# Substitutions in a minibinder for an atypical PilZ domain protein

The target is a cyclic di-GMP receptor with an atypical PilZ domain, from Rhodanobacteraceae.

Target sequence: MNASAWDEFQQLLACEGDWLAELEPLSLPLDERMAAGYAERNLAALGMLDVLDERTAEVSDEDSPLVQDLARMDAKLTALIHIINRVLIPDALTRPRHTLRFNAVGALVPPALAPAGEGALLRIRLDACPSFPLELPVRVERRFPDGRVFLTFENHSDALGEGLERMVFRHHRRRVAVTRQGHGPAA

Starting minibinder, 65 residues in three helices: MSFPERFRQAVRDVDEALSDPLALQAELIALLGVIREYLREATGQAGIETDNQAFERWVRDERPR

Backbone model:
Amino acid sequence: MNASAWDEFQQLLACEGDWLAELEPLSLPLDERMAAGYAERNLAALGMLDVLDERTAEVSDEDSPLVQDLARMDAKLTALIHIINRVLIPDALTRPRHTLRFNAVGALVPPALAPAGEGALLRIRLDACPSFPLELPVRVERRFPDGRVFLTFENHSDALGEGLERMVFRHHRRRVAVTRQGHGPAA
Amino acid sequence: MSFPERFRQAVRDVDEALSDPLALQAELIALLGVIREYLREATGQAGIETDNQAFERWVRDERPR
């Protein structure tokens, strides 16, 4: 056992927010075929998120017309992705969301999601593409007195870790940008 | 597979999914992904930094050791 996966989790950037998330029982350790299947699907989902969730740096009216056109096209694609995710199949809008925090180390889940056993499959549907959920085998690492549970990812790979880090990085940048652009009352 | 071929395949996948709302949503998102990958290539050629490029720069230059 390392010094503490919980300590590492707390030291790294994490996504924190409300998402469609669920846990279902999963026997651990995974057999080789199941482990490979989850790894393949998760890398595909992260790859899709890299494309669908990616945004460009802000451009100004001093940039070339080509640069400004590319930025406008990218904004339109983002809007279309949001429309399709919200309008065409609204079932996701009726399911409960859960506040959770996760990064490449693991996930901290609320009492409502706490697994009964020691192994589970954590499914997270991110807003950019709910049709391609992350389905991450997890192990209970720590249960807290308030009912929250810290989960670590089973069968983690460098590729999966980097994909999760990229996702967390994008989330953090957007949280910082939104906070800076939000203003207090005019006065 | 080239962009025109990937685009045509994505359009066929949408057409094949028209009667299944969940499949249709997934294939429409996949089609928009193909288009965004092409736009990302043009964006890189024009010198505009994307989120993923910013991550790579952060990993190289700024991530704590």

The target site includes a helical stretch from Leu66 to Leu88, where aliphatic side chains mix with polar ones such as Asp74 and Thr78. It also takes in a largely polar loop from Glu54 to Val59, loop residues around Phe132, and a charged helical segment surrounding Phe169. All structures and binding outcomes here are computed, not measured.

## A42Q/I48Y

The starting design is the first baseline, the design against which a variant is judged. It cannot be placed reliably on the target, so its residues have no assignable contacts. Binder Ala42 in helix 2 becomes glutamine, and loop residue Ile48 becomes tyrosine. The variant is a poorer predicted binder, and its placement is also uncertain.

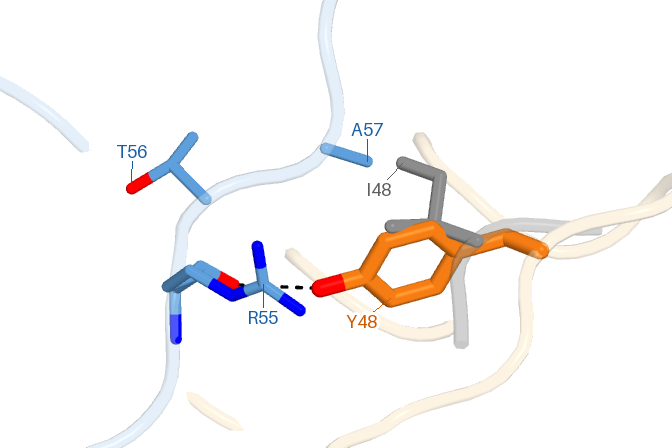
I48Y with target Arg55, Thr56 and Ala57, showing the old side chain in gray, the new in orange and target residues in blue. The close-ups each come from a single predicted structure, whose polar contacts are dashed; some don't hold up in repeat predictions, and the text doesn't count them.

## R36F/F55W

Binder Arg36 in helix 2 trades its charge for a phenyl ring, while Phe55 in helix 3 grows to tryptophan. Predicted binding is weaker, with no dependable structure to show why.

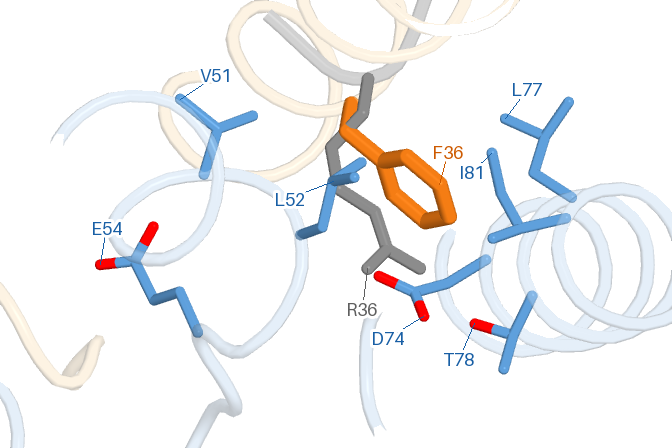
R36F with target Val51, Asp74, Leu77 and Thr78.

## D51N/R63I

These substitutions neutralize binder Asp51 in helix 3 and Arg63 in the terminal loop. The predicted effect is negative, and the binding mode remains undefined.

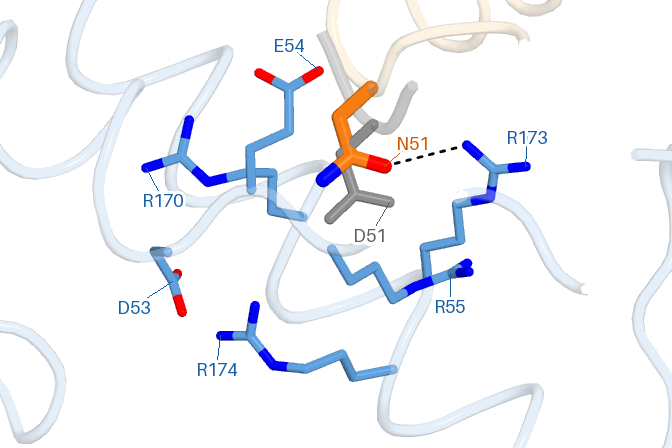
D51N with target Asp53, Glu54, Arg170 and Arg174.

## Q25D/N52L

Binder Gln25 in helix 2 becomes acidic, and Asn52 in helix 3 becomes hydrophobic. The result is a predicted loss, without trustworthy contacts to interpret.

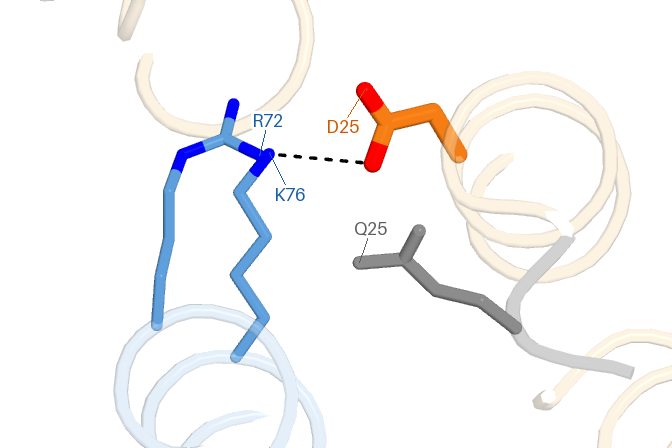
Q25D with target Arg72 and Lys76.

## L22I/T50R

Binder Leu22 in helix 2 changes to its β-branched isomer, and loop residue Thr50 to arginine. This is a poorer predicted binder, still lacking a settled position.

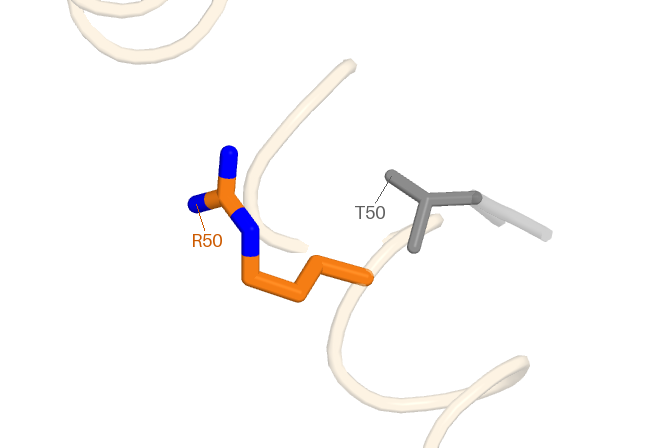
T50R, with no target residue near enough to draw.

## E37V/A54Y

Valine replaces binder Glu37 in helix 2, and tyrosine replaces Ala54 in helix 3. Predicted binding weakens, and the added nonpolar surface yields no clear interface.

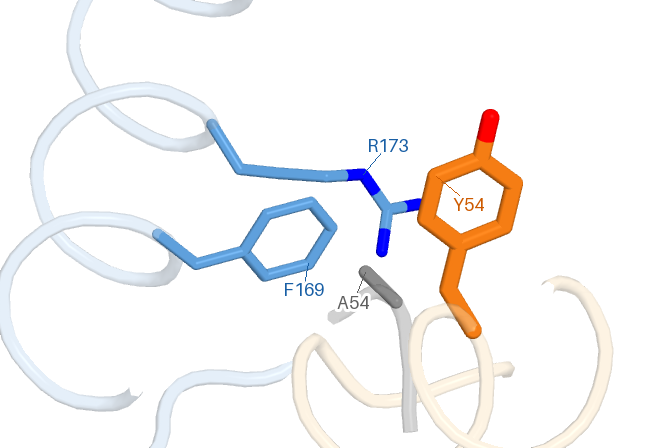
A54Y with target Phe169 and Arg173.

## A26L/F55M

Binder Ala26 in helix 2 grows to leucine, while the ring of Phe55 gives way to flexible methionine. The pair brings a predicted loss and leaves the placement unresolved.

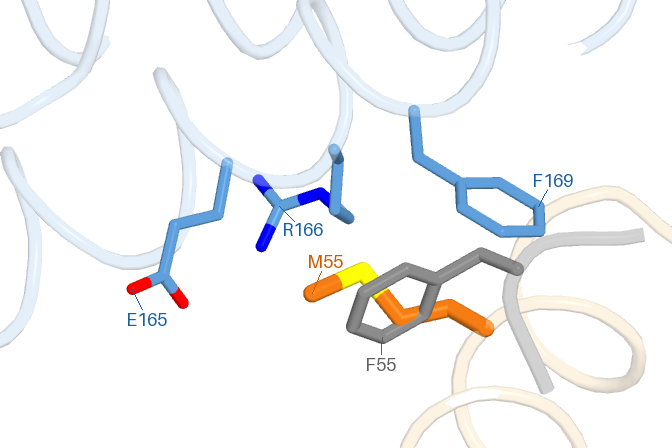
F55M with target Glu165, Arg166 and Phe169.

## L32E/D51M

The binder acquires a carboxylate in place of Leu32 in helix 2 and gives one up at Asp51. The predicted effect is negative, again with no reliable complex. The starting design remains the baseline.

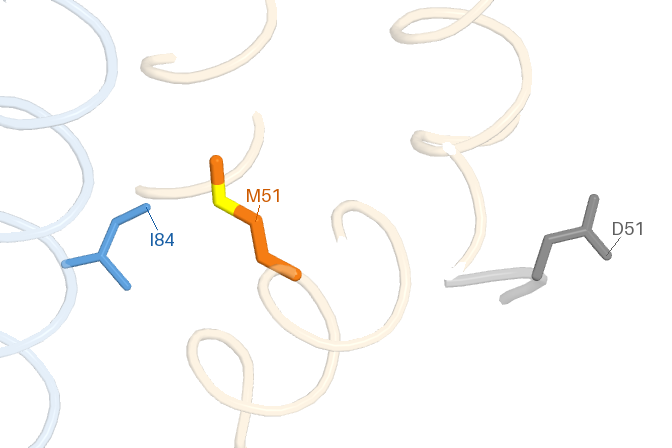
D51M with target Ile84.

## P21I/D51Y

Binder Pro21, at the start of helix 2, becomes isoleucine, and Asp51 becomes tyrosine. The predicted gain is large, and this variant becomes the baseline.

The binder now takes a well-defined position. Its Ile21 rests against target Leu88. Its Tyr51 lies among target Glu54, Arg55, Arg170, Arg173 and Arg174, and hydrogen-bonds through its backbone to that glutamate. An aromatic ring can lie along arginine side chains, which may explain why tyrosine suits a position where the asparagine and methionine variants brought no gain. Each came with a different second substitution, however, so the credit cannot be separated.

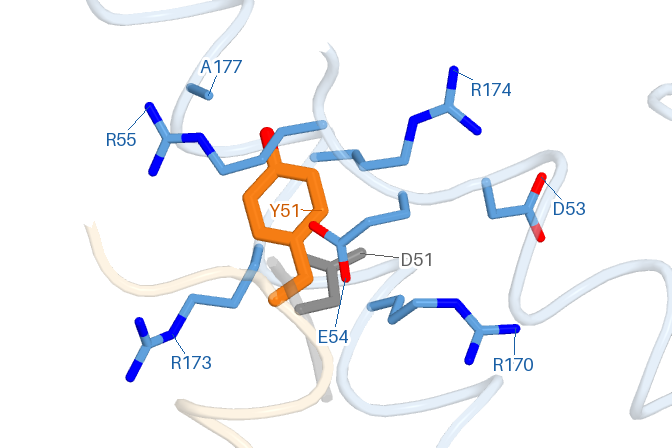
D51Y with target Glu54, Arg55, Arg170, Arg173 and Arg174.

## I29R/E56W

Binder Ile29 in helix 2 sits against target Met48, Val51, Leu52 and Ile81, while binder Glu56 in helix 3 lies near the like charge of target Glu162. With arginine and tryptophan in their places, predicted binding is far weaker.

The defined binding mode disappears. Forcing a charge into a hydrophobic cluster is a likely cause, although the bulky tryptophan may contribute.

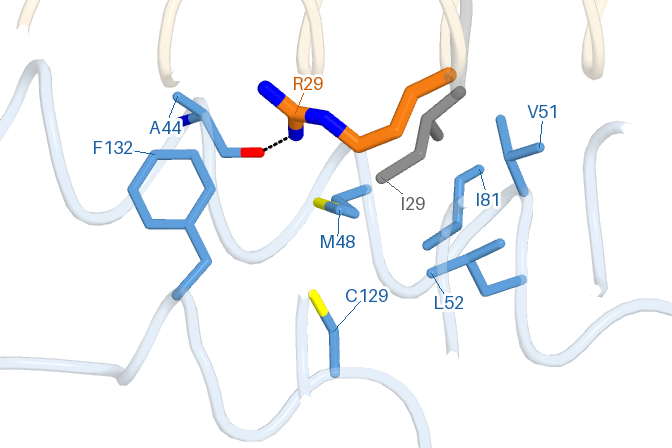
I29R with target Met48, Val51, Leu52 and Ile81.

## G33A/L39E

In binder helix 2, Gly33 only grazes target Val51, and Leu39 contacts target Val67 and Leu70. Changing them to alanine and glutamate produces a large predicted loss.

The variant cannot be placed with confidence. A carboxylate is probably a poor match for the leucine's nonpolar partners, and the added methyl group could crowd the meeting helices.

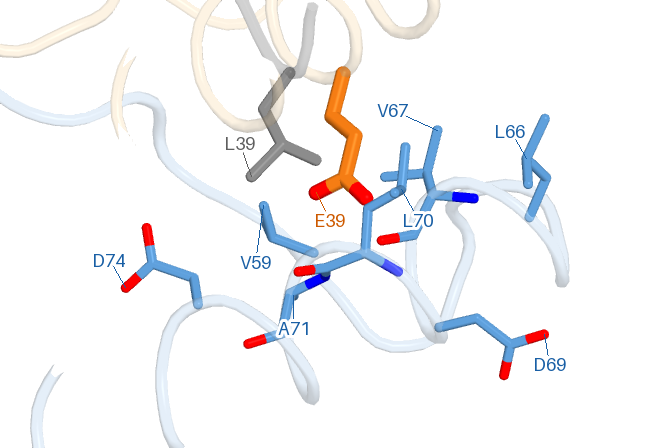
L39E with target Val67, Leu70 and Asp74.

## I21P/F55Y

Binder Ile21, against target Leu88, reverts to proline. Binder Phe55, which touches target Glu162, Glu165, Arg166 and Phe169, acquires a hydroxyl. The variant is a better predicted binder, and both substitutions are carried forward.

Pro21 still meets target Leu88, so that contact does not require isoleucine. Tyr55 loses touch with target Glu162 but keeps the other partners and hydrogen-bonds to Glu165. In binder helix 1, Phe3 and Phe7 now reach target Leu70 and Met73, respectively. The hydrogen bond plausibly helps by adding a polar link while preserving the ring, though the restored proline may matter too.

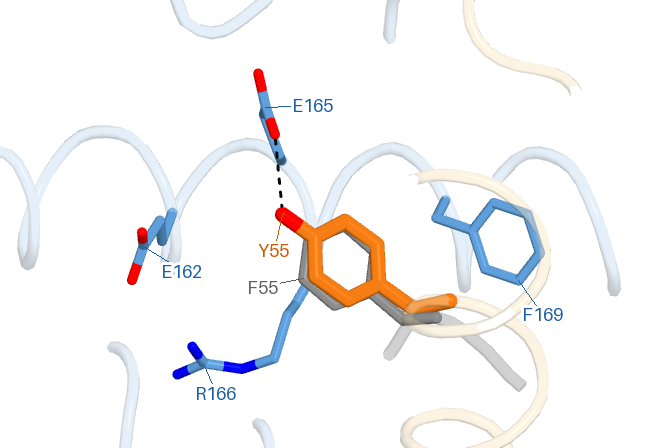
F55Y with target Glu162, Glu165, Arg166 and Phe169.

## Q25H/I29L

Binder Gln25 lies against target Ile81, Ile84 and Phe132, hydrogen-bonding to Asn85 and the Ile81 backbone. It becomes histidine, while binder Ile29 in the neighboring hydrophobic cluster becomes leucine. The predicted effect is strongly negative.

His25 keeps the bond to target Asn85 but not the backbone bond. Leu29 loses target Val51, and binder Ala26 loses target Met48. These changes are modest for so large an effect. A rigid polar ring and a differently branched chain may fit this surface less well, but neither is tested alone.

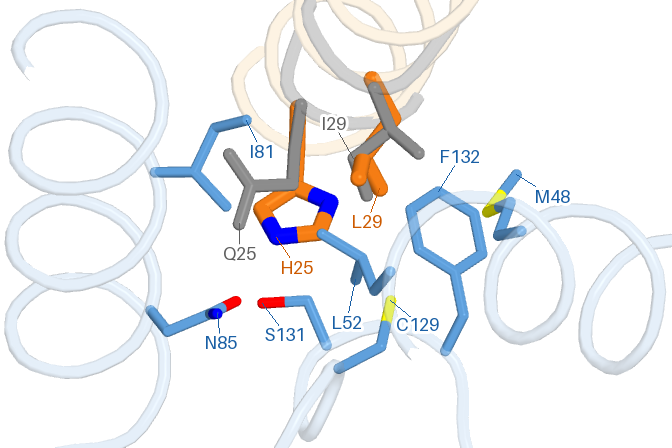
Q25H/I29L with target Met48, Leu52, Ile81, Asn85 and Phe132.

## L22S/T43I

Near one end of binder helix 2, Leu22 contacts target Leu88 and Phe132. At the other, Thr43 brushes target Ala57 to Val59, Asp63 and Val67. Serine and isoleucine at these positions make a much poorer predicted binder.

No reliable complex remains. Serine probably leaves a hydrophobic patch uncovered, although isoleucine might also disturb the target loop.

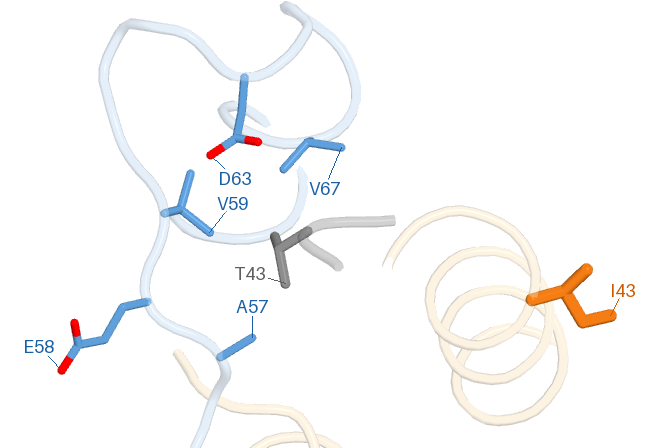
T43I with target Ala57, Glu58, Val59, Asp63 and Val67.

## Q25I/L32R

Isoleucine replaces binder Gln25, removing the amide that bonds to target Ile81 and Asn85. Arginine replaces binder Leu32, which touches target Asp74 and Leu77. Predicted binding is stronger, and the pair joins the baseline.

Ile25 nestles among target Ile81, Ile84, Asn85, Cys129 and Phe132. Arg32 keeps the leucine's partners and hydrogen-bonds to target Thr78, while binder Arg36 loses its own bond to that threonine. Binder Leu22, Leu24 and Arg63 gain contacts with target Ser131, Ile84 and Glu165, respectively, and binder Leu28 leaves target Leu80.

The glutamine's hydrogen bonds are thus dispensable here, perhaps because an aliphatic group suits its mostly nonpolar surroundings. Arginine seems well matched to a mixed surface, offering a hydrocarbon stem and a polar tip. Either substitution could supply most of the gain.

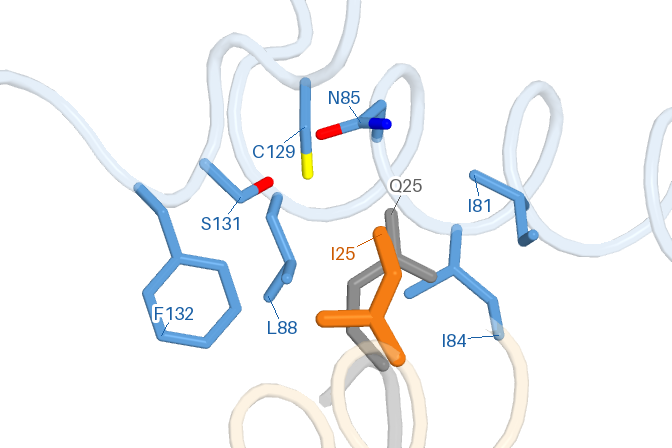
Q25I with target Ile81, Ile84, Asn85, Cys129 and Phe132.

## R36L/T50M

Binder Arg36 touches target Thr56 and forms a salt bridge with Asp74, while binder Thr50 rests on target Glu54. Substituting leucine and methionine brings a large predicted loss.

The binder's position becomes uncertain. Loss of the salt bridge is a reasonable explanation, but both substitutions put nonpolar groups where the partners are acidic.

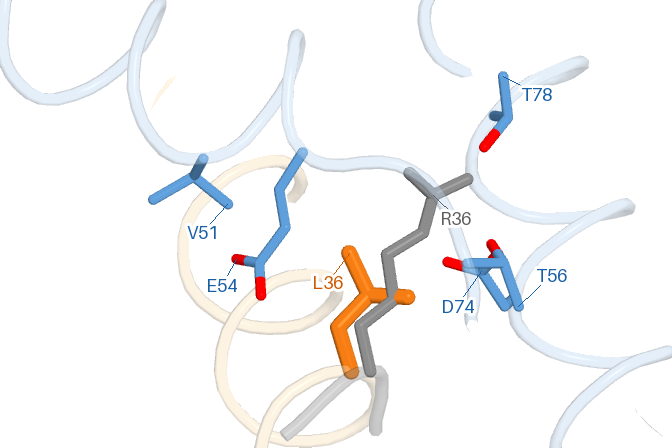
R36L with target Glu54, Thr56, Asp74 and Thr78.

## F7L/L39E

Binder Phe7, on target Met73, shrinks to leucine. Binder Leu39, on target Val67 and Leu70, again becomes glutamate. Predicted binding is weaker.

Leu7 makes no consistent contact. Glu39 exchanges its former partners for target Ala57 and Val59 and lies near the negative charge of Asp74. Other contacts shift, including a new salt bridge from binder Arg32 to that aspartate, without making up the deficit. Both variants containing L39E fare poorly, suggesting a cost from lost packing and repulsion, though neither isolates it.

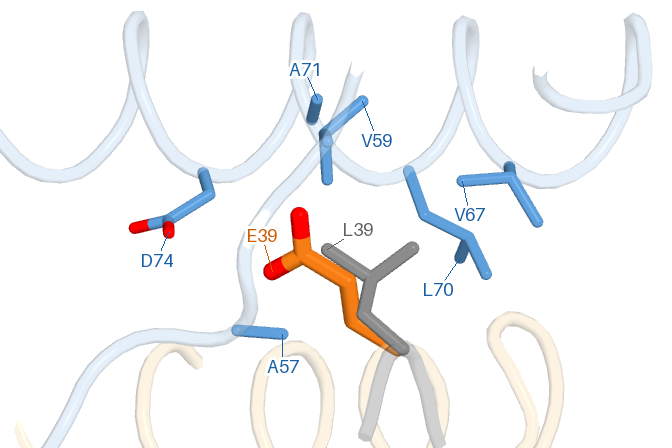
L39E with target Ala57, Val59, Val67, Leu70 and Asp74.

## Q45S/W58Y

Binder loop residue Gln45 touches target Ala57 and hydrogen-bonds to the Glu58 backbone. Binder Trp58 in helix 3 covers target Glu165 and Phe169. With serine and tyrosine in their places, predicted binding is essentially unchanged, and the baseline is retained.

Ser45 keeps only target Ala57, and Tyr58 only target Phe169. Elsewhere, binder Arg40 bonds to the backbone of target Arg55, binder Ile48 touches the same residue, and binder Ile29 reaches target Cys129. These additions may offset the losses, or the lost contacts may contribute little.

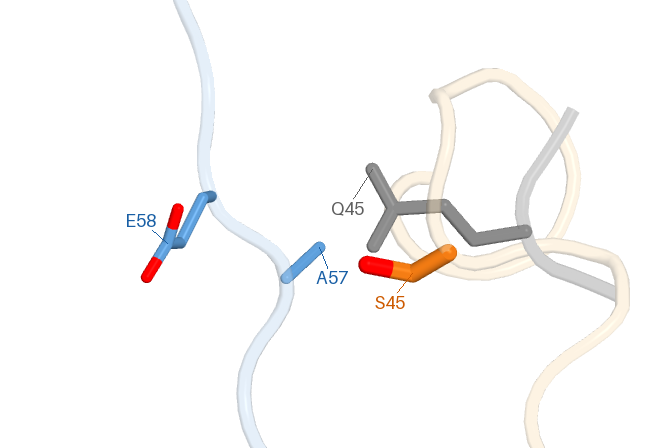
Q45S with target Ala57 and Glu58.

## The resulting design

The best design is Q25I/L32R/D51Y/F55Y, a far better predicted binder than the start, with a confidently modelled interface.

Final sequence: MSFPERFRQAVRDVDEALSDPLALIAELIALRGVIREYLREATGQAGIETYNQAYERWVRDERPR

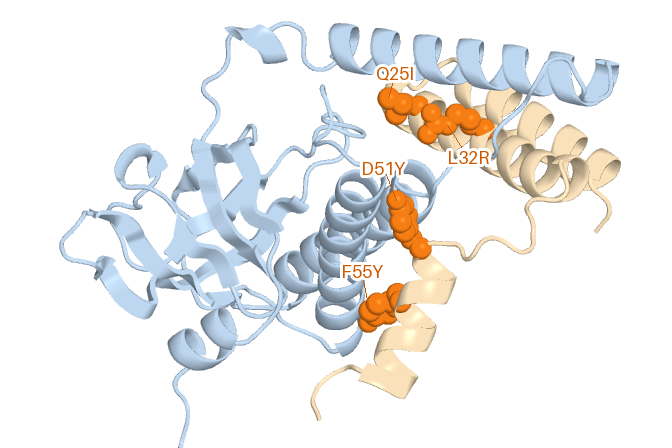
The whole final complex, with the target pale blue, the binder pale orange and the side chains that differ from the start as orange spheres.

## What the target wants from a binder

Along binder helix 2, the predictions favor a largely aliphatic face. Leu22, Ile25 and Ile29 cover the target patch around Leu52, Ile81 and Phe132. Binder Leu39 meets target Val67 and Leu70, with Phe3 and Phe7 of binder helix 1 extending the nonpolar contact. Between these patches, the favored residues are arginines at binder positions 32 and 36, which engage target Thr78 and Asp74.

On binder helix 3, the predictions favor aromatic side chains: tyrosine at 51 among the target's arginines, and tyrosine at 55 against target Phe169 and bonded to Glu165. Binder positions 45 and 58 appear to tolerate smaller residues, and position 21 accepts proline or isoleucine.

The predictions argue against arginine at binder position 29, glutamate at 39, a small polar residue at 22 and a hydrophobic residue at 36. Even the seemingly mild combination of histidine at 25 and leucine at 29 is strongly disfavored. Because every variant changes two residues, each single-position preference remains an inference.